Q: The target is the molybdopterin synthase sulfur carrier subunit from Actinomycetota: MTVTVRYFAGARAAAGVTTESREAASLAELVGQIVDDHGERLERVLTACSFLVDGTQTRDRSLVLSPGAVVDVLPPFAGG

The starting nanobody, numbered sequentially along its chain, is: EVQLVESGGGVVQPGGSLRLSCAASGFTISDYTMYWYRQAAGIERELIASIFRLGLTVYVDSVKGRFTISRDNSENTMYLQMNSLRAEDTGLYYCARYIPTGGRGSSGLAYWGQGTLVTVSS

Backbone model:
């Protein structure tokens, strides 16, 4: 099932793209795909990030994603 | 080439423990996110645990507190320690590694092992 990832701030710089589509059923699958594709710099940034899944903030990477979900990758403000 | 071989499954009573192994060849396990899935009869595979490259672990609620994922990079092997087993944990357990595709990923783009059977029955 297709989900959309949107990267912000330092996560966007680390990923090298603003948005992309992925096939994932959970946040854990999604995060694994993007760190394996984009590399260790993104993975390090993600340790401090929160996620919005269709506008709802979560840090629970086991969250099941719905078809067409939009996941925003939000680095912490000012704290890195 | 890339291969994953699961082992350690067996028959165990409710409340028992098992330790599954996923021996990897053709790649270094610490370079990738690694996953454990399980499949009970008549349902699709479900993700139950993952270990990220930097060591973060994630568990689904149904196994949280009972299962522990780990890896031994010197043996290129991932483990799943399963404690307090329940009848609903019965199934075929697979380890997996995502195949990077640059955004072209689909549900089938992973390396899988052949699975190891866990049966929890009294």
């Amino acid at each position: 099932m297709t989900v959309t990832v949107r990267y912000f701030a330092g996560a966007r710089a680390a990923a090298g793209v603003t948005t992309e589509s992925r096939e994932a059923a959970s946040l854990a699958e999604l995060v694994g795909q993007i760190v394996d594709d984009h590399g260790e710099r993104l993975e390090r940034v993600l340790t401090a990030c929160s996620f919005l899944v269709d506008g709802t903030q979560t840090r629970d990477r086991s969250l099941v994603l719905s078809p067409g979900a939009v996941v925003d990758v939000l680095p912490p403000f000012a704290g890195g | 080439e890339v291969q994953l071989v699961e082992s350690g499954g067996g028959v165990v009573q409710p409340g028992g423990s098992l330790r599954l192994s996923c021996a990897a060849s053709g790649f270094t396990i610490s370079d990738y996110t690694m996953y454990w899935y399980r499949q009970a009869a008549g349902i699709e595979r479900e993700l139950i645990a993952s270990i990220f490259r930097l060591g973060l672990t994630v568990y689904v609620d149904s196994v949280k507190g009972r299962f522990t994922i780990s890896r031994d990079n010197s043996e290129n092997t991932m483990y799943l320690q399963m404690n307090s087993l329940r009848a609903e944990d019965t199934g075929l357990y697979y380890c997996a590694r995502y195949i990077p595709t640059g955004g072209r990923g689909s549900s089938g783009l992973a390396y899988w092992g052949q699975g190891t059977l866990v049966t929890v029955s009294s």

A: Every structure, gain, loss and neutral result here is computed rather than measured.

Q: What does L54Y do in the binder's CDR2?

A: It ranks lower, so Leu54 stays. Leucine rests against target Glu43 and Arg44. Tyrosine trades Arg44 for Val35, Gly39 and Glu40, while binder Arg53 loses its backbone hydrogen bond to Glu43. The larger ring may displace its neighbor.

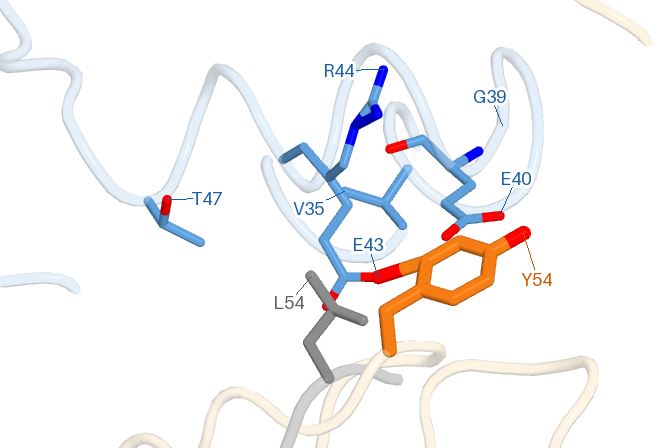
L54Y near target Val35, Glu40, Glu43 and Arg44, with the old side chain gray, the new orange and target residues blue. These views use one predicted model apiece and draw its polar contacts as dashes; the text follows the consensus of the predictions, so the two can differ.

Q: And F52Y+L56A, in the same loop?

A: The predicted effect is positive, and this becomes the working design. Tyr52 keeps the packing against target Val31 and Gly32 and adds a hydrogen bond to Ala28's backbone. Both positions lose contact with target Arg61. The new hydroxyl plausibly helps, but neither change is tested alone.

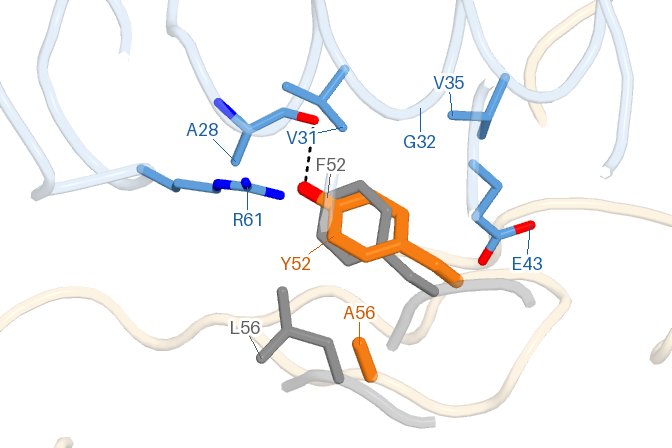
F52Y+L56A with target Ala28, Val31, Gly32 and Arg61.

Q: How does Y32W+T33K fare in CDR1?

A: It ranks far lower and is dropped. Binder Tyr32 only grazes target Asp36, but Thr33 hydrogen-bonds to it through both backbone and side chain, and sits against Gly32. Lysine may not fit so near the helix, though the variant cannot be placed reliably.

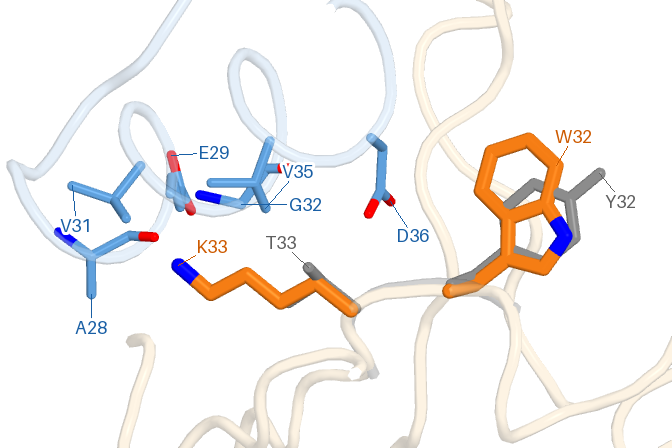
Y32W+T33K laid onto the earlier design's pose, beside target Gly32 and Asp36.

Q: What about R53Y+G102K, spanning CDR2 and CDR3?

A: By the model, this pair is much less likely to bind, so it is discarded. Binder Arg53 hydrogen-bonds to target Val35 and Glu43, while Gly102 brushes target Asp37. With no dependable pose for the variant, the cause remains open.

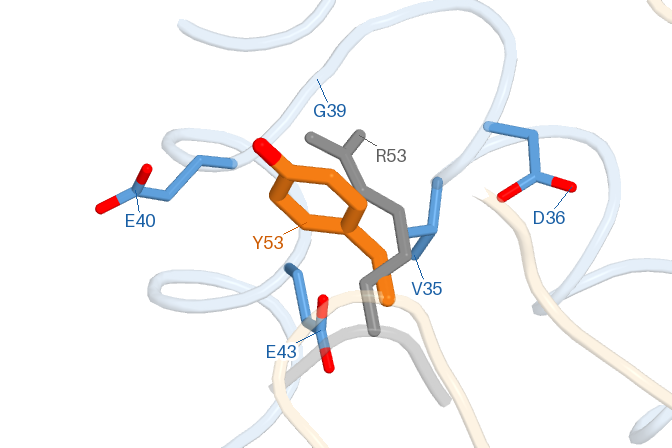
R53Y near target Val35, Asp36 and Glu43.

Q: What comes of A110M in CDR3?

A: It is predicted to be beneficial and joins the working design. Neither alanine nor methionine touches the target consistently, so the contacts do not explain the gain.

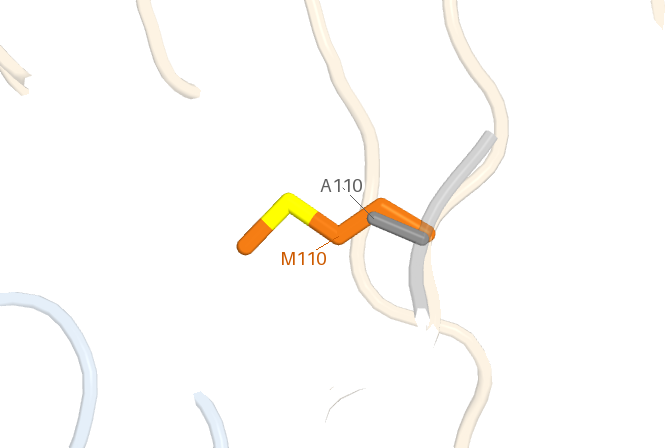
A110M, with no target residue close enough to draw.

Q: And D31S in CDR1?

A: The ranking hardly moves, and Asp31 stays. Neither side chain has a lasting target contact, which fits the neutral result.

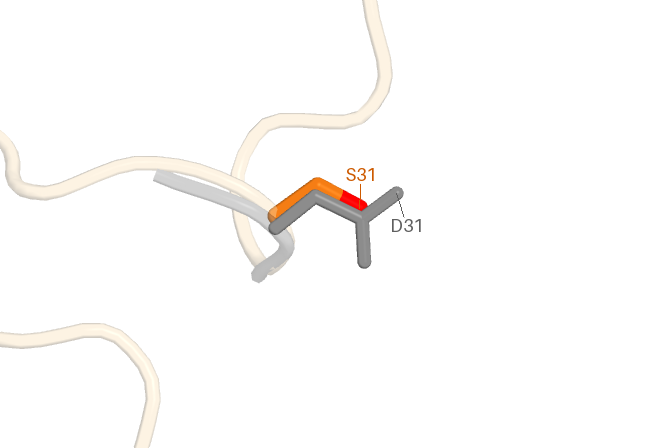
D31S, with no target residue within drawing range.

Q: What does the trial of T101S in CDR3 show?

A: The predicted effect is strongly negative, so Thr101 remains. Threonine holds target Asp37 through backbone and side-chain hydrogen bonds. Serine loses both, and binder Gly102 loses its bond to Asp37 too. Since serine still has a hydroxyl, threonine's branched shape may be what steadies the loop.

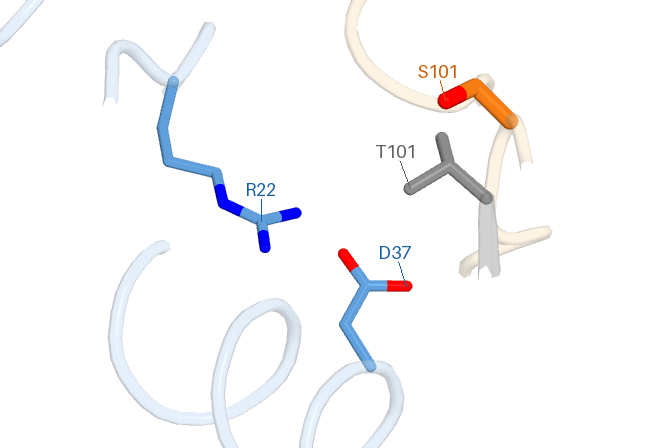
T101S with target Arg22 and Asp37.

Q: How about G105H+L109N, further along CDR3?

A: It ranks higher, and both changes are carried forward. Gly105 only skims target Glu20, Ser21 and Arg22, whereas His105 hydrogen-bonds to Ser21 on that strand. Binder Asn109 makes no persistent contact, and Tyr35 gains a bond to target Ala28's backbone. Either change could be responsible.

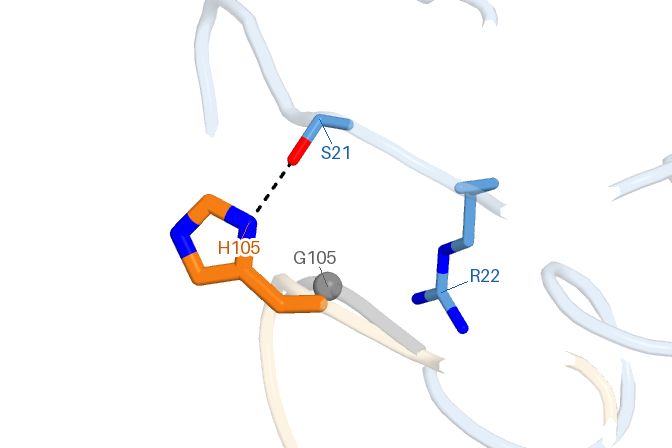
G105H beside target Ser21 and Arg22.

Q: What happens with T101R?

A: It is predicted to be neutral, so threonine stays. Arginine loses the side-chain bond to target Asp37 and approaches the like-charged Arg22, but bonds to Ser21's backbone. Unlike serine, it preserves the backbone bond to Asp37, which may matter more than having a hydroxyl.

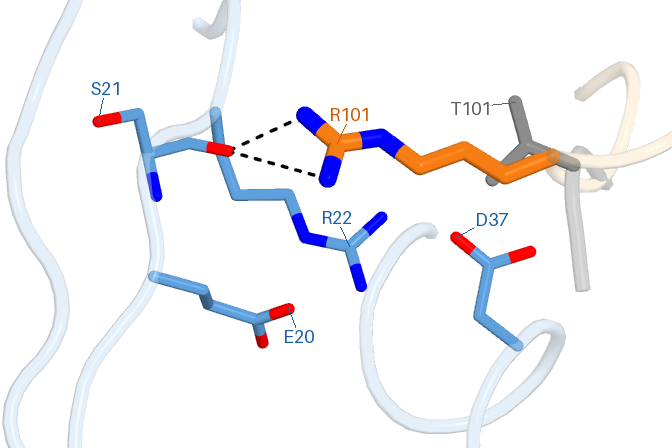
T101R with target Ser21, Arg22 and Asp37.

Q: And R104T, also in CDR3?

A: It ranks about level and is not adopted. Arg104 touches target Val17 and hydrogen-bonds to Thr19's backbone, while threonine lies against Val17 and Glu20. Both the charge and that bond appear dispensable.

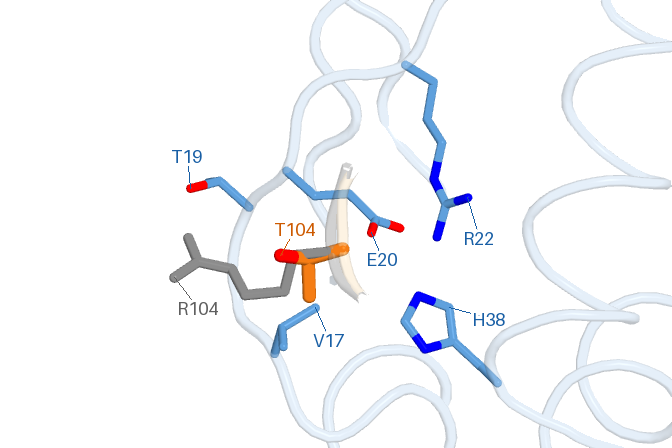
R104T near target Val17, Thr19 and Glu20.

Q: What does Y98N+S107I do in that loop?

A: The variant is predicted to bind more weakly and is set aside. Tyr98 bridges target Arg22 and Asp37 with hydrogen bonds while covering Gln33, Asp36 and Asp37. Asparagine bonds to Gly32 and Asp36 instead, and Ile107 settles against target Glu23. Losing the ring's broad contact is a plausible cost, though not isolated here.

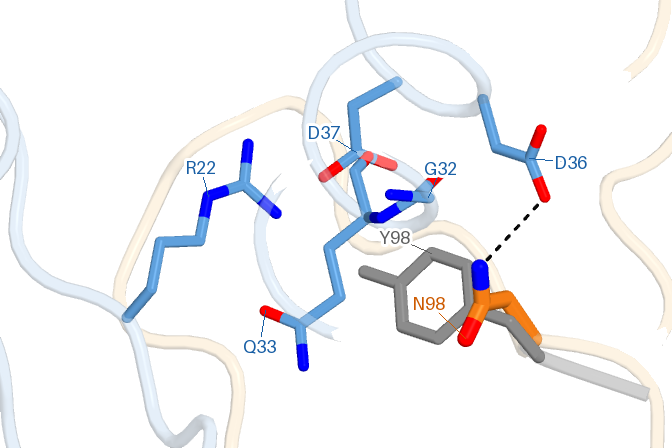
Y98N with target Arg22, Gly32, Gln33, Asp36 and Asp37.

Q: How does G102D+H105Q compare?

A: There is little predicted difference, and the working design stands. Position 102 loses its backbone bond to target Asp37, and position 105 its bond to Ser21. Binder Gly103 and Ser106 also lose bonds to the target strand, suggesting that this stretch contributes little through any one bond.

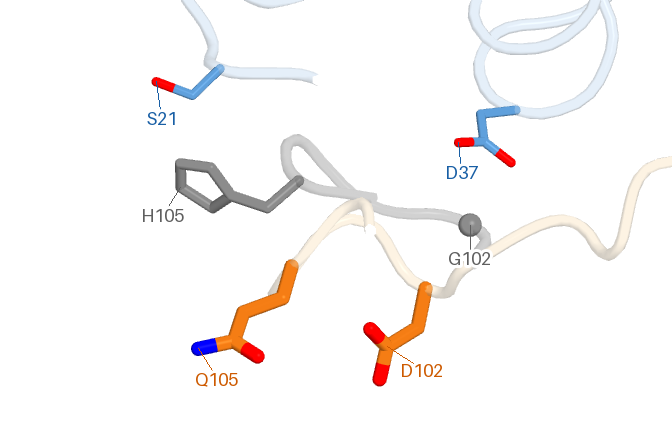
G102D+H105Q near target Ser21 and Asp37.

Q: Back in CDR2, what about Y52T+R53P?

A: The pair is predicted to be neutral and is not kept. Thr52 gives up target Ala28, Val31 and Gly32 but hydrogen-bonds to Glu43. Pro53 replaces arginine's hydrogen bonds with packing against target Val35. The new contacts may offset the lost ones.

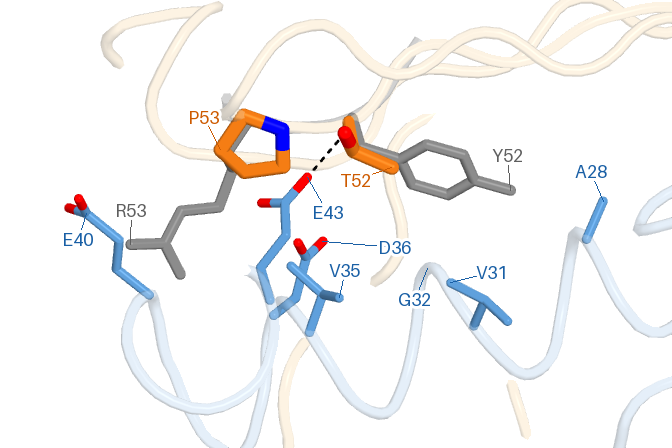
Y52T+R53P with target Ala28, Val31, Gly32, Val35 and Glu43.

Q: And G103Q+H105T in CDR3?

A: It ranks about the same, so neither change is retained. Gly103's backbone bond to target Arg22 disappears, as does His105's bond to target Ser21. Again, the histidine's bond seems unnecessary, which cautions against crediting it for the earlier gain.

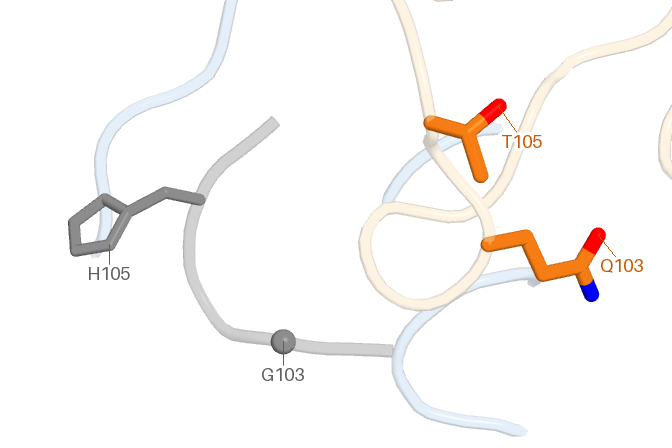
G103Q+H105T, with the old binder laid onto the new pose and no target residue close enough to draw.

Q: What follows from T33L+L54N, across CDR1 and CDR2?

A: It is predicted to be strongly deleterious and is rejected. Leucine lacks the hydroxyl that Thr33 offers target Asp36, and asparagine is more polar than Leu54, which lies along target Glu40, Glu43 and Arg44. Either could hurt, but the variant's pose is too uncertain to tell.

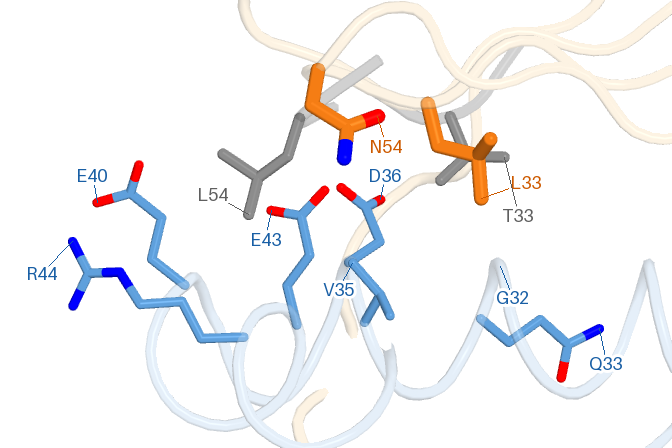
T33L+L54N near target Gly32, Asp36, Glu40, Glu43 and Arg44.

Q: What about Y52A+L54N?

A: This ranks far lower too, and both old residues stay. Ala52 loses the ring's contacts with target Ala28, Val31 and Gly32, merely brushing Glu43. Asn54 keeps target Glu43 but loses Glu40 and Arg44. Reduced packing on the helices probably contributes, and a regained salt bridge from binder Arg53 to Glu43 does not rescue it.

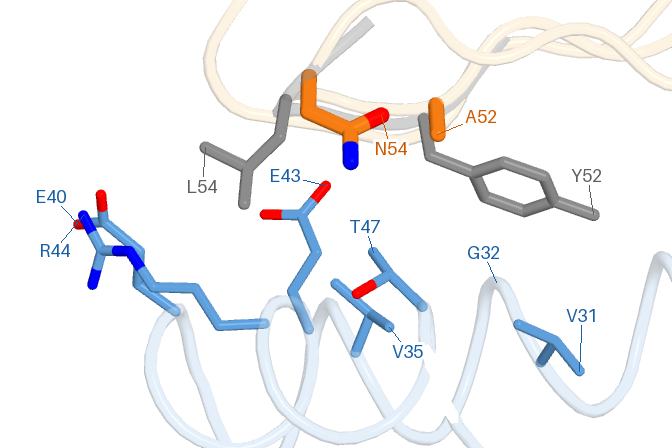
Y52A+L54N with target Val31, Gly32, Glu40, Glu43 and Arg44.

Q: How does R53H+G103Y turn out?

A: Its predicted effect is negative, leaving the working design unchanged. His53 keeps the backbone bond to target Glu43 and touches Glu40, but loses the bond to Val35. Tyr103 loses glycine's bond to target Arg22. Both bonds also vanish in neutral trials, so their loss is an incomplete explanation.

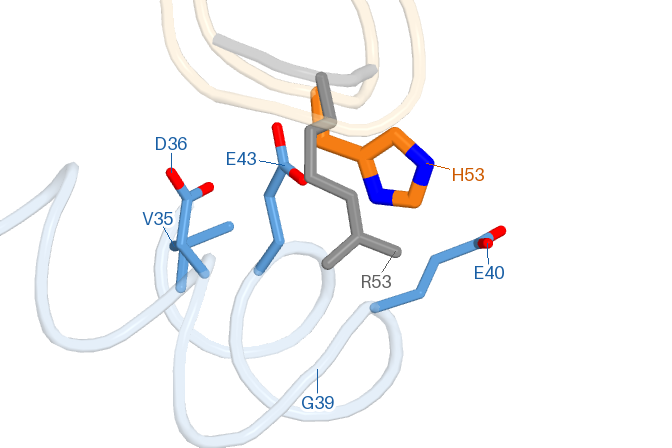
R53H beside target Val35, Glu40 and Glu43.

Q: And Y35I+Y59N, in CDR1 and CDR2?

A: It is predicted to bind much more weakly and is dropped. Tyr35 hydrogen-bonds to the backbone of target Ala28 and Glu29 and leans on Glu29, while isoleucine keeps none of this. Position 59 loses only a glancing contact with target Ser62, making Y35I the likelier, though unproven, cause.

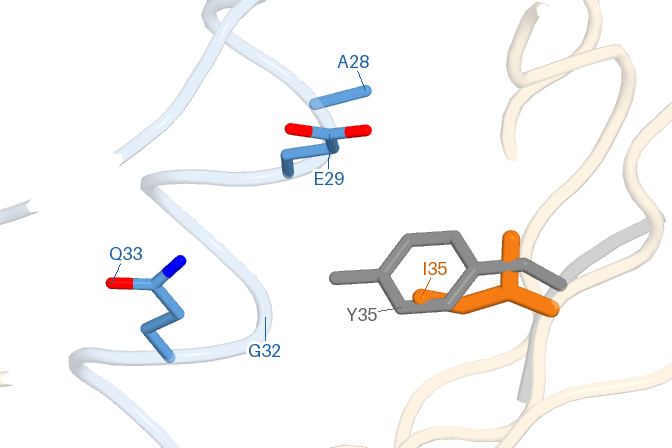
Y35I near target Ala28 and Glu29.

Q: Which design ranks highest overall?

A: The one carrying F52Y+L56A+G105H+L109N+A110M ranks far above the start, with a confidently predicted interface. Its sequence is: EVQLVESGGGVVQPGGSLRLSCAASGFTISDYTMYWYRQAAGIERELIASIYRLGATVYVDSVKGRFTISRDNSENTMYLQMNSLRAEDTGLYYCARYIPTGGRHSSGNMYWGQGTLVTVSS

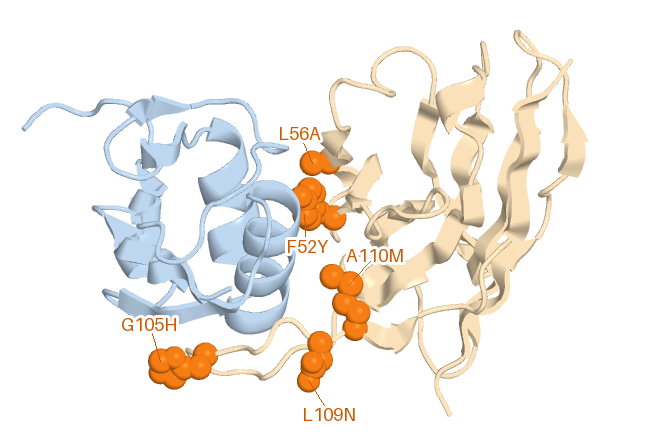
The final complex, with the target pale blue, the binder pale orange and side chains that differ from the start as orange spheres.

Q: What does this target want from a binder?

A: The predictions favor close packing and hydrogen bonds along the target's helices, from Ala28 to Arg44. On the binder, that suggests a small hydroxyl-bearing residue at 33 for target Asp36, tyrosines at 35 and 98, and leucine at 54, though much of this evidence comes from paired changes. Tyrosine suits 52, with threonine tolerated alongside Pro53. Position 101 favors a residue that preserves the backbone bond to target Asp37, as threonine and arginine do.

Binder positions 31 and 102 to 105 accept several substitutions. The predictions argue against serine at 101 and tyrosine at 54, and against the combinations that enlarge Thr33, put asparagine at 54 or an aromatic ring at 53, or remove the rings at 35 or 98.